# Shaping a minibinder for holo-[acyl-carrier-protein] synthase

The target, bacterial holo-[acyl-carrier-protein] synthase: MIFGIGVDLVEVSRIRESLEKFPERFARKVFTKVEQEYCTRMPEPAMHYAARFAAKESFLKALGTGKARGIAWTEVGVANLDSGQPTLELSGRAAEVMAERGAAVAHVSLSHSKGHALAAVVLEKLGE

The starting binder, 64 residues long: GRPFTDDDREDIKLLLDLFMIMQGGAKPNPELEEQFVESVAENMGAEFTRENEAVVRAIFQALQ

The two are predicted to dock like this:
Amino acid sequence: MIFGIGVDLVEVSRIRESLEKFPERFARKVFTKVEQEYCTRMPEPAMHYAARFAAKESFLKALGTGKARGIAWTEVGVANLDSGQPTLELSGRAAEVMAERGAAVAHVSLSHSKGHALAAVVLEKLGE
Amino acid sequence: GRPFTDDDREDIKLLLDLFMIMQGGAKPNPELEEQFVESVAENMGAEFTRENEAVVRAIFQALQ
């Protein structure tokens, strides 16, 4: 059964500006190494970074806590299966809070255009 | 709590950019300043001091 749903829309230009304003620091503080490796291989990295930021925000909305409880941005990361399908990798406080609230499984979907990136996250209930 | 270094100040500026991105283009205002200060305080926990708060507020107010 569904524990929660979150959706987030992010302006790509705002992410591009932050990546330029804080070279290396923005990516390092907000994105996992896996996310950085994926995004930097793309012709236009900013839209892929924006989609990953939207995924982190969507997760927090679905969880219902925001950044409260000490969750770091890097504890919620997008990775890809061999098929190319995106998944969420949860670690540290993100994983702990998810378990504490009775959520067990996270699903993610990503989309982007020239100007915006979107993510949706669905969390399933623990033991349901 | 310790005083903010130059690296800490850059981190606060970065966090402010993210915070404002999440506000969907809203202009800086006193309510958003308080929300941002609270966000930083929660992240830092017991290490958040009055001196650190003053720096965070100064960084926010520079958006004007």

The target site combines an aromatic patch (Phe22, Phe26, Phe53, Trp73) with basic residues (Arg14, Lys21, Arg25, Lys29) and the acidic Glu57. The binder lays its first helix across this surface.

All structures and outcomes here are computed, and none is confirmed by experiment. Each round mutates the current lead, the best binder so far, and mutations carry forward only where stated.

## Round 1

Would glutamate 10 to aspartate and asparagine 43 to arginine hurt how the binder sticks? No, likely no real effect. The shorter Asp10 adds a salt bridge to target Arg25, and Arg43, on the second helix, only grazes target Trp73. Neither contact brings an evident gain.

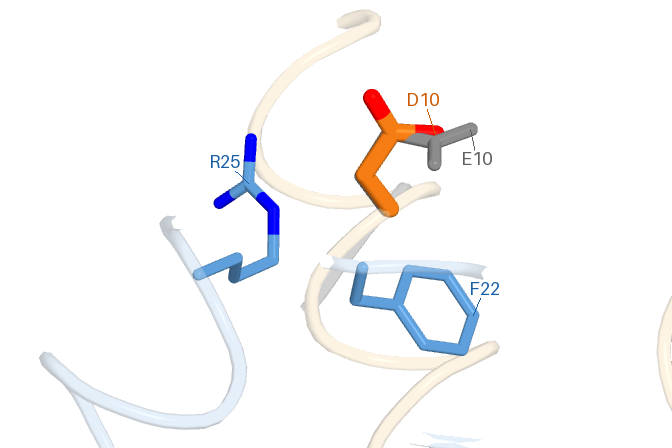
Glutamate 10 to aspartate beside target Phe22 and Arg25, with the old side chain gray, the new one orange and target residues blue. In every panel, a dashed line is a polar contact in that particular model; a bond that most other predictions lack is treated as absent in the text.

## Round 2

Do methionine 20 to leucine and isoleucine 21 to valine loosen the binder's hold? Yes, the predicted hold is reduced. In the current lead, Ile21 rests against target Arg14 while Met20 brushes it. The variant cannot be placed reliably, so lost reach from the shorter side chains is only a possible cause.

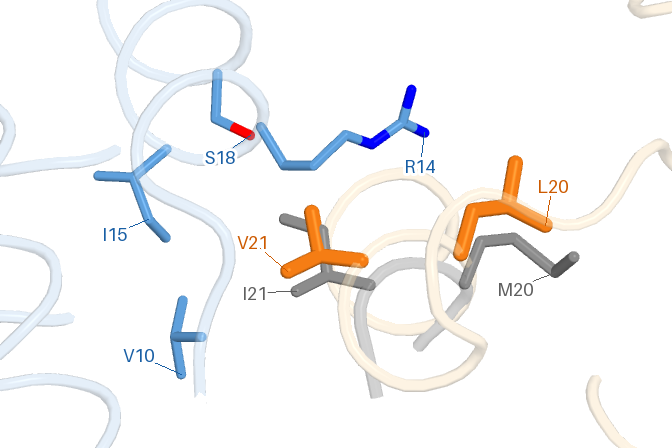
Isoleucine 21 to valine and methionine 20 to leucine, near target Arg14, Ile15 and Ser18.

## Round 3

Does the variant with aspartate 11 to leucine and leucine 18 to alanine outperform the current lead? No, it is expected to underperform. Its position on the target is uncertain. The mutations remove both the acid that pairs with target Arg25 and Lys29 and the bulk that meets target Phe26, Phe53 and Trp73, and either loss could matter.

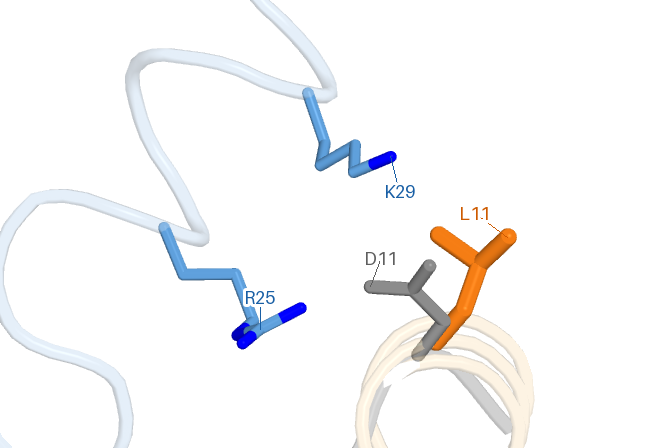
Aspartate 11 to leucine, overlaid on the earlier pose beside target Arg25 and Lys29.

## Round 4

Do isoleucine 21 to phenylalanine and asparagine 43 to glutamine weaken the interaction? No, the modelled interaction is essentially unaffected. Phe21 keeps the contact with target Arg14 and reaches target Phe53, suggesting room for a larger hydrophobic group. Position 43 makes no lasting contact with either side chain.

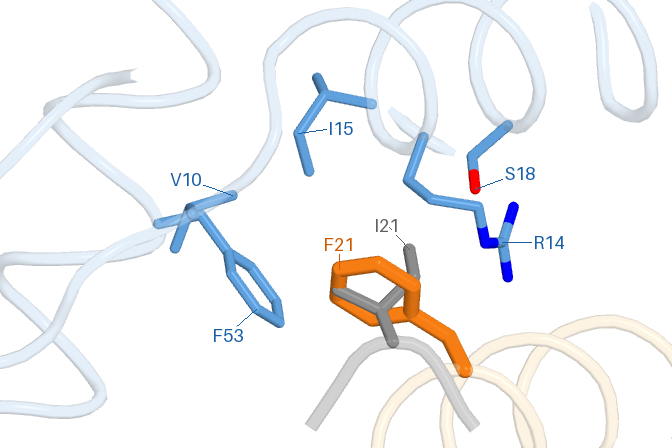
Isoleucine 21 to phenylalanine, near target Arg14, Ile15 and Phe53.

## Round 5

How do leucine 14 to phenylalanine and isoleucine 21 to arginine change binding? They sharply erode predicted binding. Binder Leu14 nestles among target Phe22, Arg25, Phe26 and Lys29, where a ring may be too bulky, and Arg21 would bring a positive charge near target Arg14. No dependable pose emerges to check either idea.

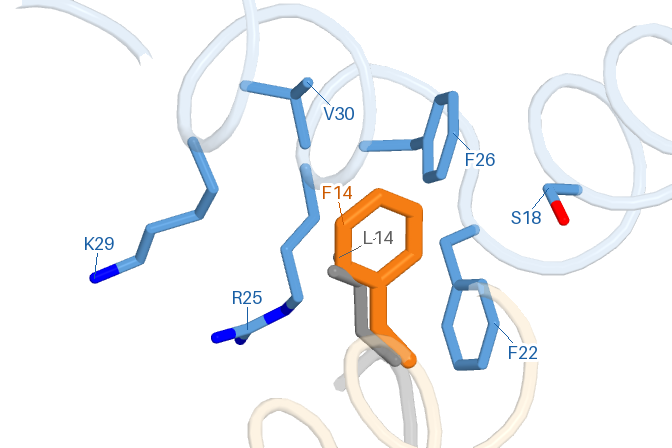
Leucine 14 to phenylalanine, overlaid on the earlier pose among target Phe22, Arg25, Phe26 and Lys29.

## Round 6

What is expected from glutamate 10 to methionine and aspartate 11 to tryptophan? Probably greatly diminished binding. Both original acids lie against target Arg25, and Asp11 also pairs with target Lys29. Removing them together may suit this basic edge poorly, though the variant's contacts are unresolved.

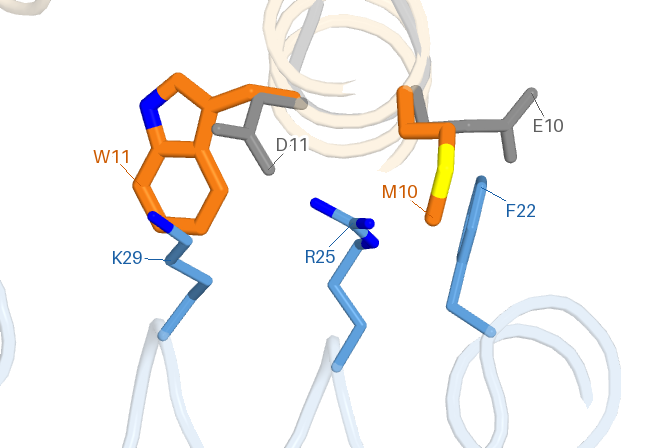
Aspartate 11 to tryptophan and glutamate 10 to methionine, overlaid on the earlier pose near target Phe22, Arg25 and Lys29.

## Round 7

Would aspartate 11 to proline and lysine 13 to glutamate hurt binding? Yes, they are predicted to hurt badly. Proline cannot form Asp11's salt bridges and tends to disrupt helices, while Glu13 replaces a side chain that leans on target Phe22. With no trustworthy pose, the cause stays open.

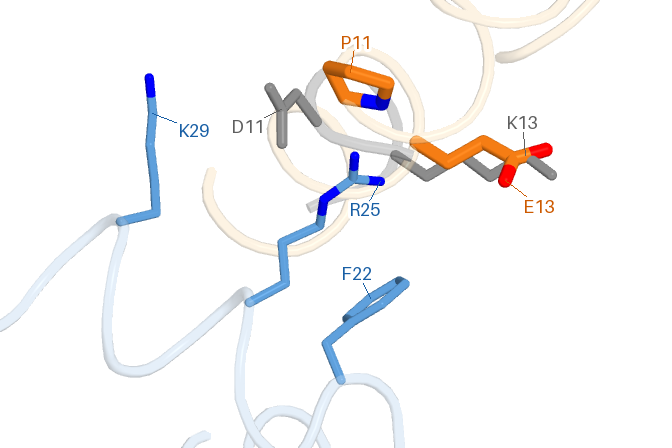
Aspartate 11 to proline and lysine 13 to glutamate, near target Phe22, Arg25 and Lys29.

## Round 8

Do aspartate 11 to lysine and lysine 13 to methionine reduce the binder's hold? Yes, the computed hold is weaker. Lys11 puts a positive charge where an acid meets target Arg25 and Lys29, so repulsion is plausible. The placement is unreliable, however, and Met13 may also alter the contact with target Phe22.

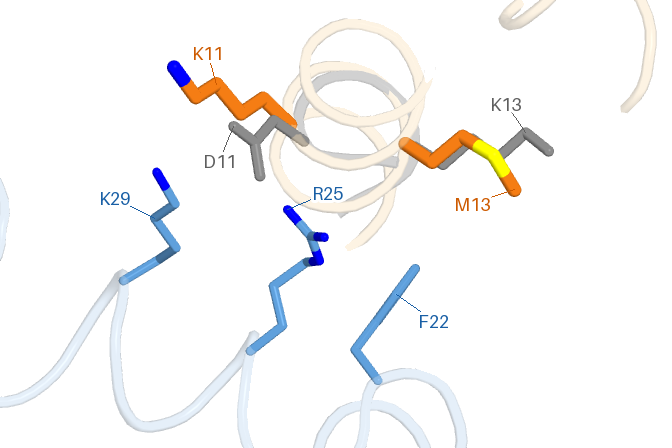
Aspartate 11 to lysine and lysine 13 to methionine, overlaid on the earlier pose near target Phe22, Arg25 and Lys29.

## Round 9

Does the variant with aspartate 11 to glutamine and methionine 20 to glutamate beat the current lead? No, it is predicted to fall far short. Gln11 gives up the charge behind Asp11's salt bridges, and Glu20 replaces a residue that only skims target Arg14. No clear binding arrangement shows which matters more.

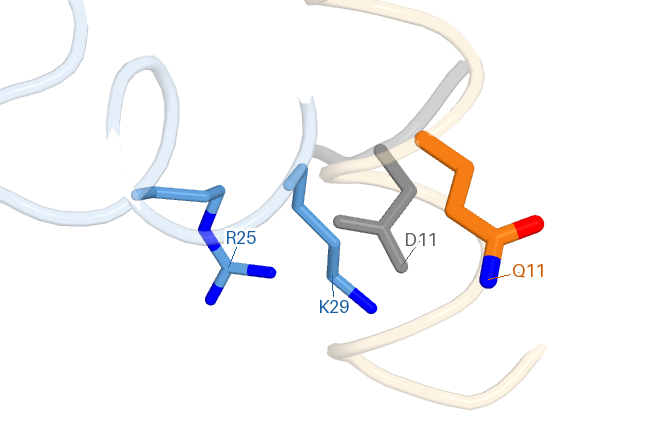
Aspartate 11 to glutamine, overlaid on the earlier pose beside target Arg25 and Lys29.

## Round 10

Do leucine 18 to isoleucine and methionine 22 to glutamine weaken the interaction? No, the modelled interaction tightens greatly, and this variant becomes the current lead. Ile18 keeps leucine's contacts with target Phe26, Phe53 and Trp73 and adds Val30. Gln22 still lies against target Phe53 and Glu57, but now reaches Trp73 and donates a hydrogen bond to Glu57, which methionine's side chain cannot do.

Elsewhere, binder Ile21 gains target Phe26, while Glu10 eases off target Arg25 and Asp11 loses its bridge to target Lys29. A better fit around the aromatic patch seems to outweigh those losses, though neither mutation can be credited alone.

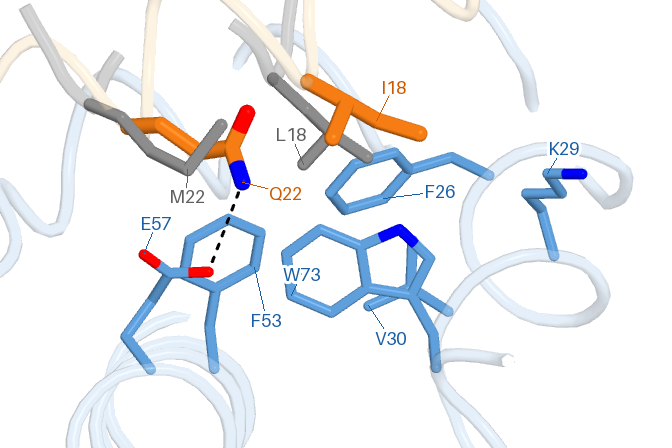
Leucine 18 to isoleucine and methionine 22 to glutamine, near target Phe26, Val30, Phe53, Glu57 and Trp73.

## Round 11

How do aspartate 17 to tryptophan and methionine 20 to glutamate change binding? They erode it in the prediction. Trp17 spreads over target Glu17, Ser18, Lys21 and Phe22 but forfeits the salt bridge to Lys21, and Glu20 finds no stable partner. Binder Lys13, Ile18 and Ile21 also lose some packing, which may contribute.

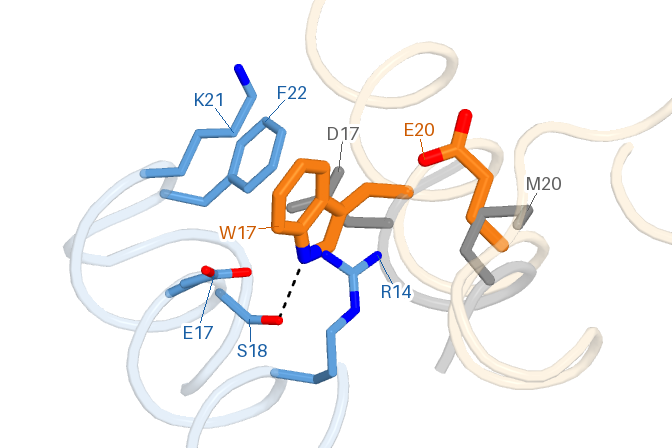
Aspartate 17 to tryptophan and methionine 20 to glutamate, near target Arg14, Glu17, Ser18, Lys21 and Phe22.

## Round 12

What is expected from isoleucine 21 to glutamate and glutamine 22 to asparagine? Probably much weaker binding. Glu21 loses isoleucine's contacts with target Ile15, Phe26 and Phe53 and sits near the like charge of target Glu17. The shorter Asn22 leaves target Phe53, Glu57 and Trp73 to hydrogen-bond with target Arg14. The binder shifts, apparently losing its footing on the aromatic patch.

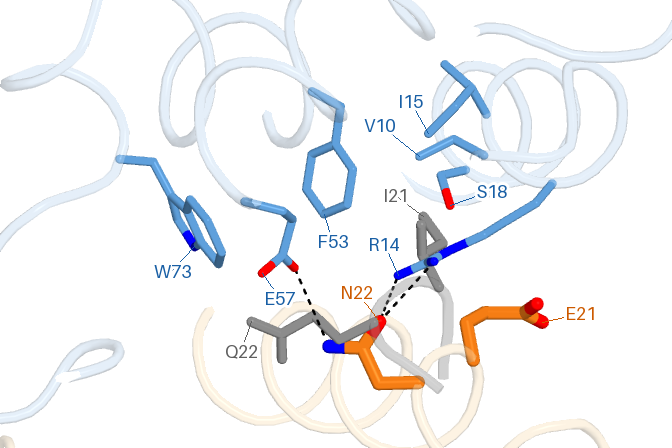
Isoleucine 21 to glutamate and glutamine 22 to asparagine, near target Arg14, Ile15, Phe53, Glu57 and Trp73.

## Round 13

Would aspartate 17 to asparagine and isoleucine 21 to arginine hurt how the binder sticks? Yes, a large loss is predicted. Asn17 drops the salt bridge to target Lys21. Arg21 pairs with target Glu17 and makes hydrogen bonds, but sits close to the positive target Arg14 and abandons the hydrophobic contacts. Binder Gln22 also slips off target Phe53 and Trp73, so the new polar bonds seem a poor trade.

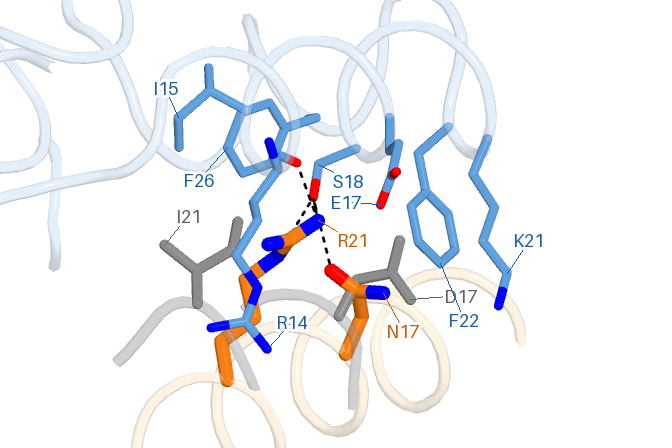
Isoleucine 21 to arginine and aspartate 17 to asparagine, near target Arg14, Glu17, Ser18 and Lys21.

## Round 14

Do aspartate 17 to phenylalanine and threonine 49 to leucine loosen the hold? No, the predicted hold is about the same. Phe17 lies across target Glu17, Ser18, Lys21 and Phe22, perhaps making up in packing for the lost salt bridge. Position 49, on the third helix, has no consistent target contact before or after.

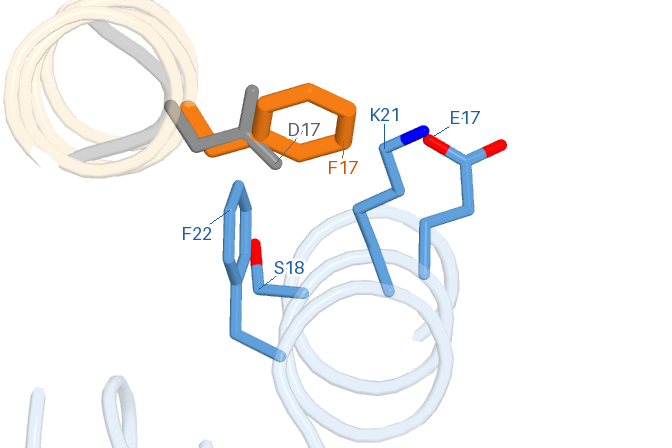
Aspartate 17 to phenylalanine, near target Glu17, Ser18, Lys21 and Phe22.

## Round 15

Does the variant with aspartate 11 to tryptophan and leucine 14 to isoleucine outperform the current lead? No, they are expected to perform alike. Trp11 gives up the bridge to target Arg25 and rests on target Lys29, which Ile14 no longer touches. Binder Glu10 takes over that bridge. This may explain the contrast with round 6, where Glu10 is absent, although the binders differ elsewhere too.

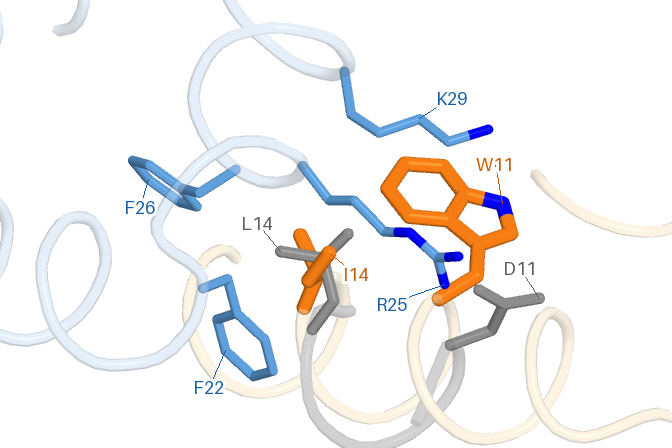
Leucine 14 to isoleucine and aspartate 11 to tryptophan, near target Phe22, Arg25, Phe26 and Lys29.

## Round 16

Do glutamate 10 to tryptophan and leucine 14 to valine weaken the interaction? No, the computed interaction tightens, and both mutations carry forward. Trp10 settles against target Phe22 and Arg25, which Glu10 only brushes. Val14 keeps all of leucine's partners despite being smaller, and binder Asp17 adds packing against target Ser18. The gain could come from either mutation.

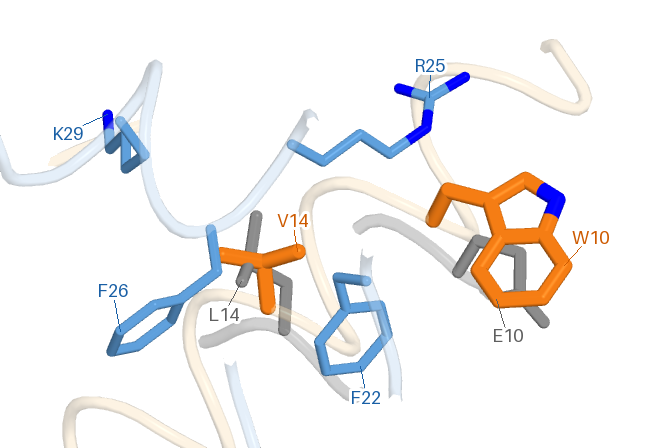
Leucine 14 to valine and glutamate 10 to tryptophan, near target Phe22, Arg25, Phe26 and Lys29.

## Round 17

How do aspartate 11 to serine and asparagine 43 to glycine change binding? They severely erode predicted binding. Serine may be too short to replace Asp11's link to target Arg25. Asn43 only grazes target Lys29 and Lys67, but glycine could destabilize the binder's second helix. Both ideas are tentative, since the variant has no convincing placement.

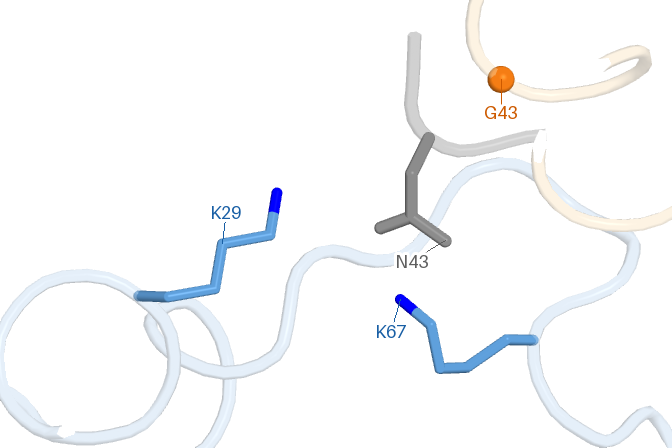
Asparagine 43 to glycine, overlaid on the earlier pose near target Lys29 and Lys67.

## Round 18

What is expected from aspartate 7 to glutamate and isoleucine 18 to glutamate? Probably a steep drop in binding. Glu7 preserves the salt bridge to target Arg25. Glu18 bonds with target Lys29 and Trp73 but loses Phe26, Val30 and Phe53, so a charge at this hydrophobic spot is the likelier cause.

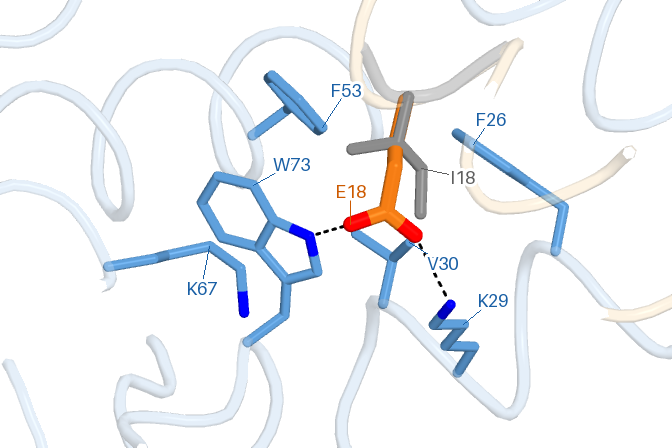
Isoleucine 18 to glutamate, near target Phe26, Lys29, Val30, Phe53 and Trp73.

## Round 19

Would tryptophan 10 to glutamate and aspartate 11 to asparagine hurt binding? No, they are predicted to help, and both are kept. The restored Glu10 lies against target Arg25 without tryptophan's packing on target Phe22, and Asn11 swaps the salt bridge to Arg25 for a hydrogen bond. These contacts do not readily explain the gain.

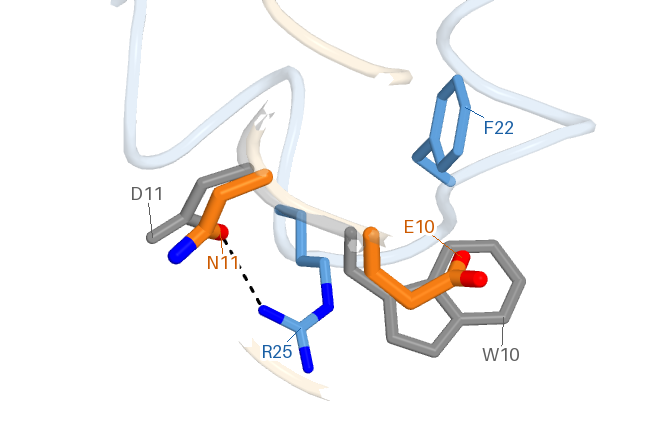
Tryptophan 10 to glutamate and aspartate 11 to asparagine, beside target Phe22 and Arg25.

## The resulting design

The best design overall comes from round 19: GRPFTDDDRENIKVLLDIFMIQQGGAKPNPELEEQFVESVAENMGAEFTRENEAVVRAIFQALQ

It differs from the start by aspartate 11 to asparagine, leucine 14 to valine, leucine 18 to isoleucine and methionine 22 to glutamine. Its interface is modelled with confidence, and its predicted binding is far better.

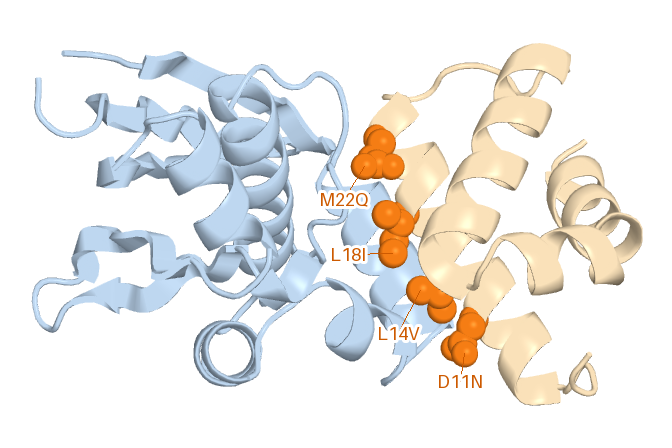
The whole final complex, with the target pale blue, the binder pale orange and side chains that differ from the start as orange spheres.

## What does this target want from a binder?

The predictions favor a helix with a hydrophobic face at binder positions 14, 18 and 21. Position 14 suits an aliphatic side chain, such as valine, beside target Phe22 and Phe26. Isoleucine at 18 spans target Phe26, Val30, Phe53 and Trp73, and position 21 takes isoleucine or, apparently, phenylalanine. The largest predicted gain pairs Ile18 with Gln22, whose amide reaches target Glu57.

Along the edge, the predictions favor acidic or polar partners for basic residues: binder Asp7, Glu10 and Asn11 around target Arg25, Asp17 at target Lys21, and Asn43 at target Lys29. Binder Lys13 adds packing on target Phe22. Neither position 11 nor 17 strictly needs a charge, although most variants that replace Asp11 fare worse.

The predictions disfavor charges at 18 or 21, even when they form new salt bridges. Shrinking those residues, shortening Gln22, or placing a ring at 14, proline at 11 or glycine at 43 also accompanies losses, though each is tested only alongside another mutation.